# A nanobody against a helix and loop of methylmalonyl-CoA epimerase

An arginine at the end of a short helix is the landmark of this site on methylmalonyl-CoA epimerase from the Bacteroidota/Chlorobiota group. The binder is a nanobody with three variable loops, CDR1 to CDR3. Every structure and binding outcome described here is computed, and none is measured.

Target sequence: MQKIEHLGIAVHNLQESEEIYSRLFGTGPYKRESVESESVTTSFFRVGANKIELLESTAEDGPIAKFLAKRGEGIHHVAFAVDDIHSEMQRLRDEGFRLLNEEPKRGADNKLIAFVHPKDSSGVLIELCQEIK

Starting nanobody: QVQLVESGGALVQPGGSLRLSCAASGFTVSTWLMRWYRQAPGKEREWVAGIAVSKRYTSYEDSVKGRFTISRDDARNTVYLQMNSLKPEDTAVYYCAARRSRRFFSFLAKEYWGQGTQVTVSS

Numbering runs sequentially along each chain and follows no antibody scheme. Each step is compared with the working design, the best variant so far.

## CDR1 and CDR2 at the target helix

Step 1 is Y57L, in CDR2, where the tyrosine lies against target Glu60, Ala65 and Leu68. Predicted binding is greatly reduced. The variant has no reliable placement on the target, so its contacts are unknown, but leucine may be too short to span this surface.

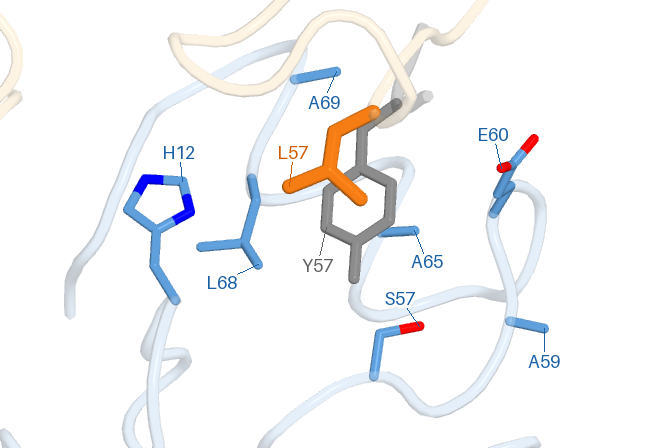
Y57L near target Glu60, Ala65 and Leu68, with the old side chain gray, the new one orange and target residues blue. These views use one predicted model apiece and draw its polar contacts as dashes; the text follows the consensus of the predictions, so the two can differ.

Step 2, A52K, replaces a CDR2 alanine resting on target Leu68 and Ala69. The swap is predicted to be severely damaging, and the pose becomes uncertain. A long, charged side chain probably fits poorly against this nonpolar patch.

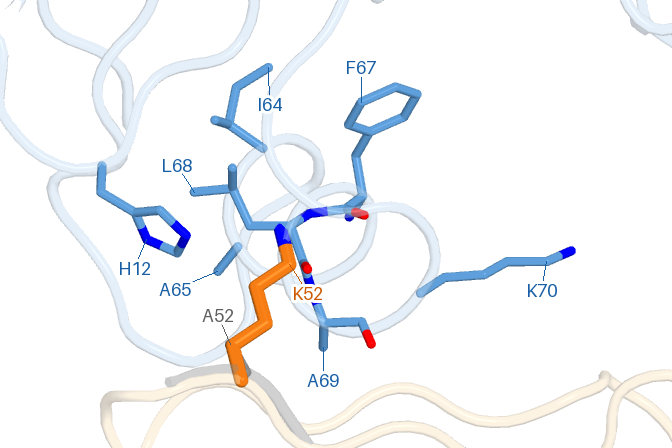
A52K laid onto the earlier design's pose, beside target Leu68 and Ala69.

In step 3, R35Y changes a CDR1 arginine that only grazes target Ala69 and Lys70. It is predicted to weaken binding sharply, leaving no dependable pose. Such light contacts do not explain so large a loss.

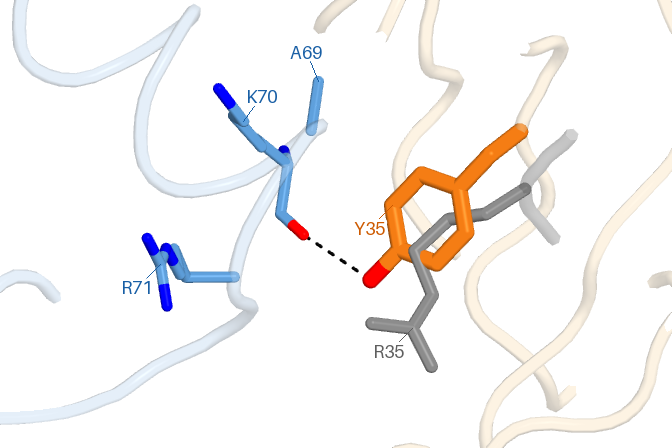
R35Y beside target Ala69, Lys70 and Arg71.

Step 4 is L33T, at a CDR1 leucine lying on target Ala69 and the landmark Arg71. Predicted binding falls steeply, and the nanobody cannot be placed with confidence. Threonine, shorter and more polar, probably covers the helix end less well.

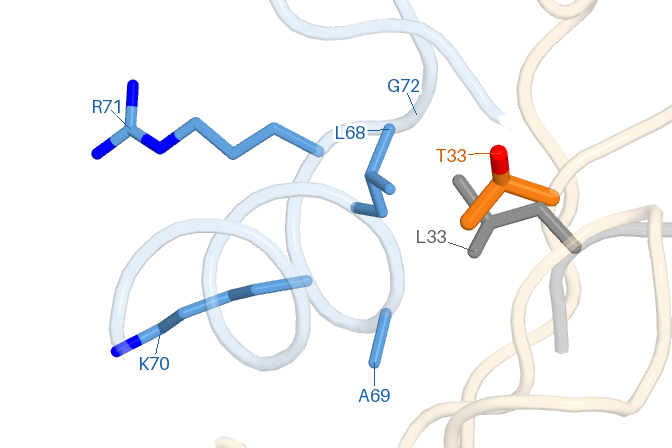
L33T with target Leu68 through Gly72.

Step 5, A52M, returns to the alanine facing target Leu68 and Ala69. This is predicted to be very damaging, with no trustworthy pose. Methionine is uncharged, which suggests that bulk is a problem here even without charge.

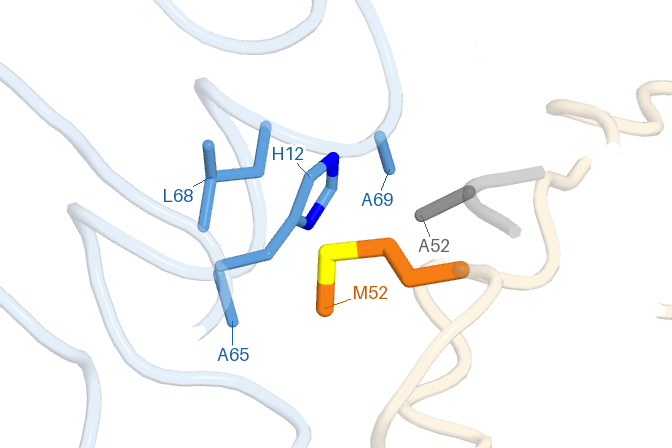
A52M near target Ala65, Leu68 and Ala69.

Step 6 makes Y57M, removing the ring that covers target Glu60, Ala65 and Leu68. Predicted binding is much reduced, and the placement is unresolved. A flexible nonpolar chain seems a poor substitute for a flat ring.

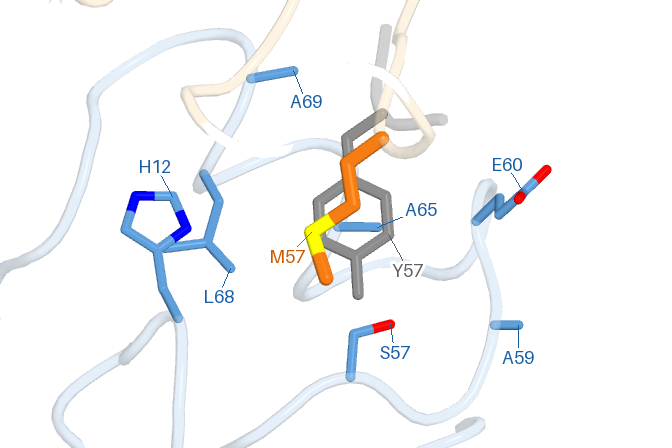
Y57M near target Glu60, Ala65 and Leu68.

Step 7, Y57W, exchanges the same tyrosine for a larger aromatic residue. The swap is predicted to weaken binding, though less than leucine or methionine does. The pose is again unreliable, but the ranking suggests that aromatic character helps and that tyrosine's size or hydroxyl also matters. The starting nanobody remains the working design.

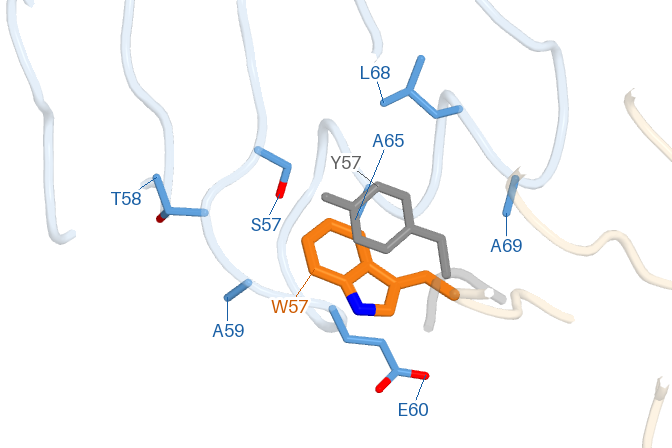
Y57W among target Ser57, Glu60, Ala65 and Leu68.

## CDR3 and its target neighbours

Step 8 is R103G. This CDR3 arginine leans on target Glu16 and Ile20 and forms a salt bridge with the glutamate. Predicted binding is improved, and the swap is carried forward.

The backbone of binder Gly103 now hydrogen-bonds to target Glu73. Binder Ser101 gains a hydrogen bond to target His12 and a backbone-to-backbone bond with Glu73, while binder Arg102 takes over the Glu16 salt bridge. Glycine permits backbone angles that other residues resist, which probably lets CDR3 settle differently.

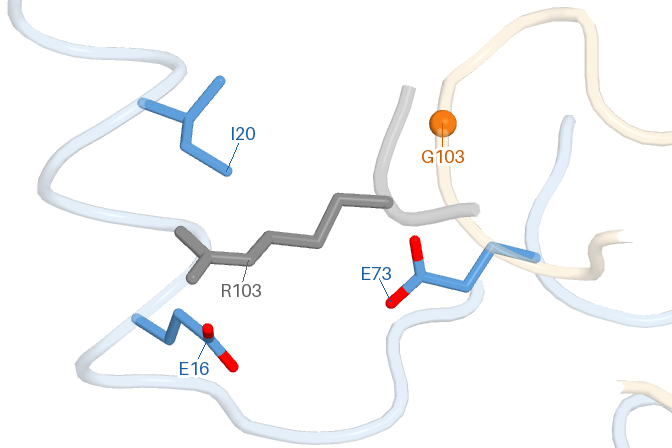
R103G with target Glu16, Ile20 and Glu73.

Step 9, F104L, alters the next residue, a phenylalanine that sits on target Ile9 and Ile75 in the working design. It is predicted to be advantageous and is kept. Leucine touches the same isoleucines, so the contacts do not explain the gain, though a smaller side chain may fit with less strain.

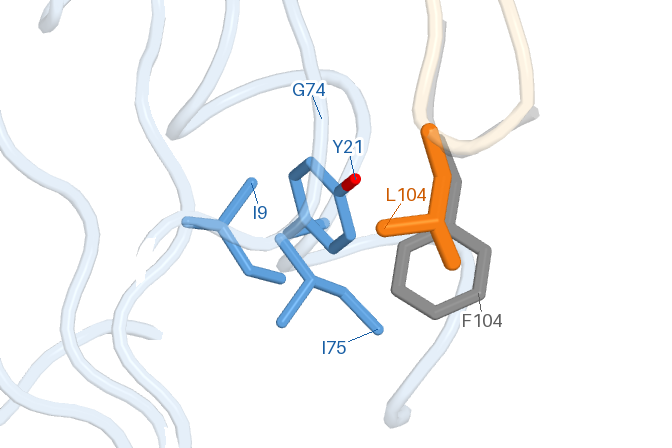
F104L near target Ile9, Tyr21, Gly74 and Ile75.

## The target helix from Ala65 to Arg71

Step 10 tries A52L in the working design, now R103G+F104L, where the alanine still meets target Leu68 and Ala69. Predicted binding drops sharply, and no credible pose emerges. The branched side chain probably crowds the helix.

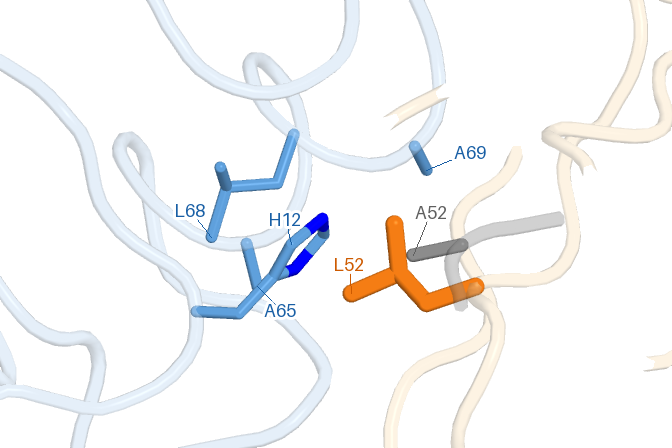
A52L facing target Leu68 and Ala69.

Step 11 repeats Y57L, with the binder's tyrosine now touching target Ser57 as well as Glu60, Ala65 and Leu68. The swap is predicted to be highly damaging, and the pose is uncertain. The altered CDR3 apparently cannot compensate for losing the ring.

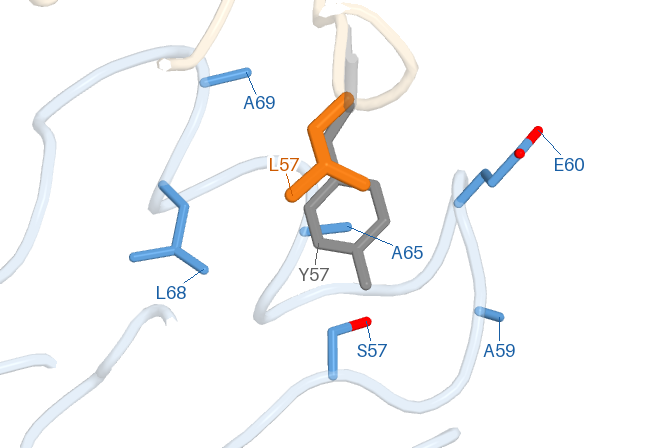
Y57L with target Ser57, Glu60, Ala65 and Leu68.

Step 12 revisits R35Y, at an arginine that now hydrogen-bonds to the backbone of target Lys70. Predicted binding is greatly reduced, with no settled placement. Helix ends expose carbonyl oxygens that suit a positive hydrogen-bond donor, and tyrosine probably cannot fill that role. This attraction may also bear on step 3.

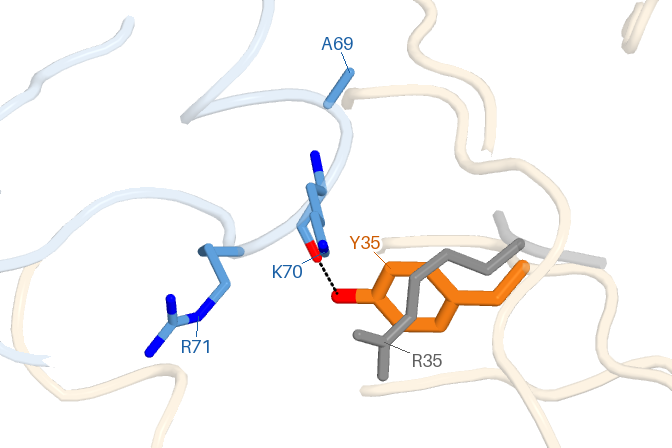
R35Y next to target Ala69, Lys70 and Arg71.

Step 13, A52F, puts a ring where the alanine meets target Leu68 and Ala69. It is predicted to weaken binding and is dropped. Phenylalanine keeps both contacts and reaches target His12 and Gly72. Binder Arg56 gains contact with target Glu60, but binder Ser101 loses its bond to His12. A flat ring may be easier to accommodate than the other large side chains, yet it seems to disturb CDR3.

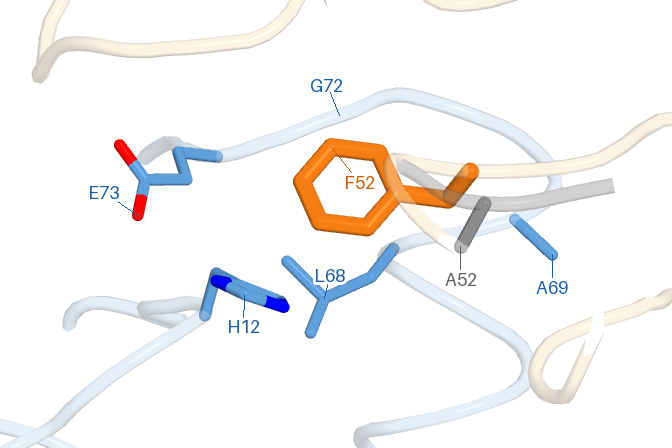
A52F among target His12, Leu68, Ala69 and Gly72.

## Around target His12, Glu73 and Ile75

Step 14 is L104Y, at the leucine lying on target Ile9 and Ile75. Predicted binding is strongly reduced, and the complex has no reliable arrangement. Since phenylalanine is accommodated here, the likely difficulty is a hydroxyl adding length and polarity in a nonpolar spot.

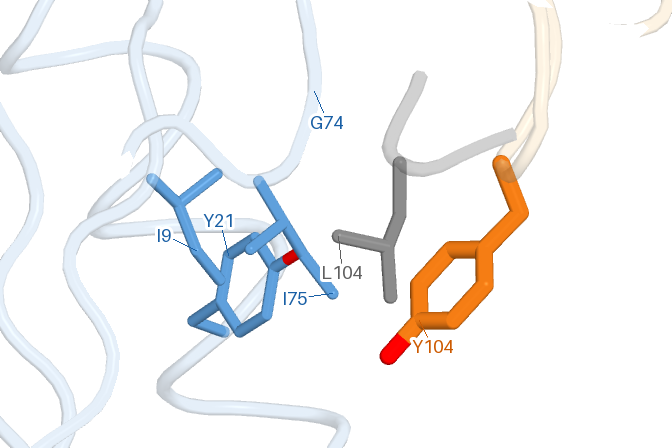
L104Y near target Ile9, Tyr21 and Ile75.

In step 15, G103K replaces the glycine whose backbone bonds to target Glu73. The swap is predicted to be damaging. Lysine forms a salt bridge with target Glu16 and touches Ile20, much as arginine did. However, binder Ser101 loses its bonds to target His12 and Glu73, and binder Val53 loses its packing against His12. Both long, positive residues appear to favor a poorer loop arrangement.

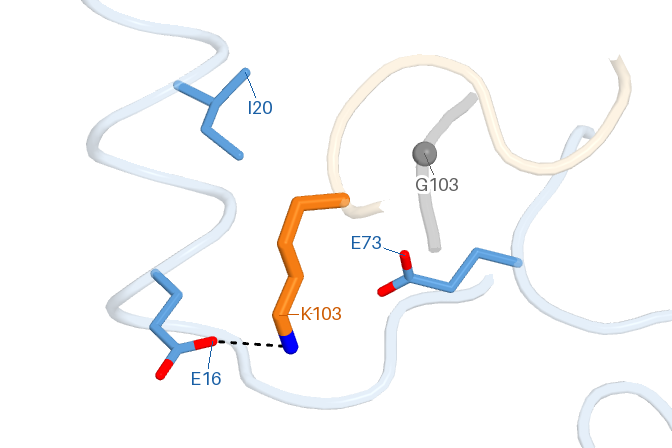
G103K with the old binder laid onto the new pose, near target Glu16, Ile20 and Glu73.

Step 16, V53A, shortens the CDR2 valine resting on target His12. It is predicted to strengthen binding and joins the working design. Alanine only brushes the histidine, so no added contact explains the gain; it may relieve crowding.

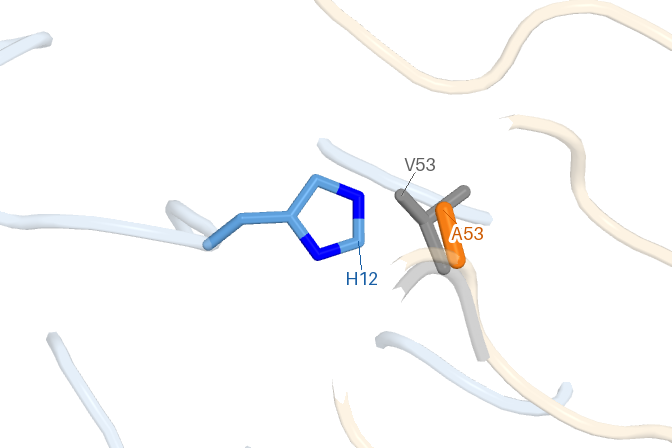
V53A beside target His12.

Step 17 is S106M, at a CDR3 serine hydrogen-bonded to the backbone of target Glu73. Predicted binding is much reduced. Methionine lies against Glu73 without that bond, binder Ser101 and Gly103 lose their backbone bonds to it, and binder Leu104 leaves target Ile9. The small hydroxyl side chain probably helps hold the whole loop in place.

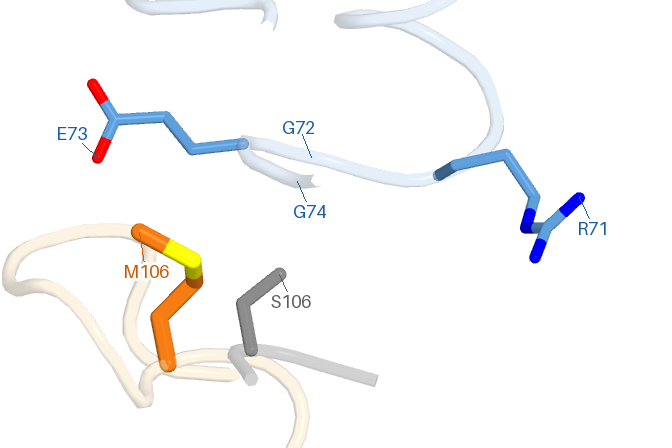
S106M with target Arg71 through Gly74.

Step 18, K110R, changes a CDR3 lysine with no lasting target contact. Predicted binding is essentially unchanged, and the swap is not kept. Arginine carries the same charge and also finds no consistent partner, which probably explains the tolerance.

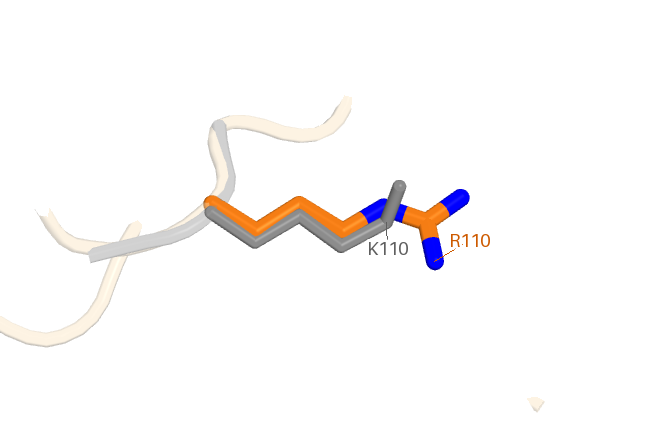
K110R, with no target residue near enough to be drawn.

## The interface as a whole

The best design is V53A+R103G+F104L. Its predicted binding is greatly improved over the start, and its interface is modelled with confidence.

Final nanobody: QVQLVESGGALVQPGGSLRLSCAASGFTVSTWLMRWYRQAPGKEREWVAGIAASKRYTSYEDSVKGRFTISRDDARNTVYLQMNSLKPEDTAVYYCAARRSRGLFSFLAKEYWGQGTQVTVSS

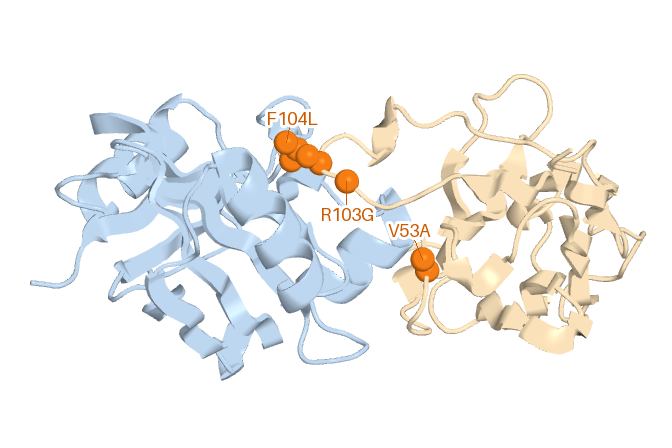
The final complex, with the target pale blue, the binder pale orange and the side chains changed by V53A+R103G+F104L as orange spheres.

Against the target helix, the predictions favor a binder with leucine at 33, arginine at 35 to reach the backbone, a small alanine at 52 and a tyrosine ring at 57. Binder Trp47, Ser59 and Arg99 also contact this helix, but no swap tests them. Beside target His12, alanine is preferred to valine at binder position 53.

In CDR3, they favor hydrogen bonds around target Glu73, with glycine at 103 and serine at 106, plus leucine at 104 against target Ile9 and Ile75. They argue against bulk at binder position 52, replacing Tyr57, threonine at 33, tyrosine at 35 or 104, and methionine at 106. Long, positive side chains at 103 are also disfavored, even though they form a salt bridge.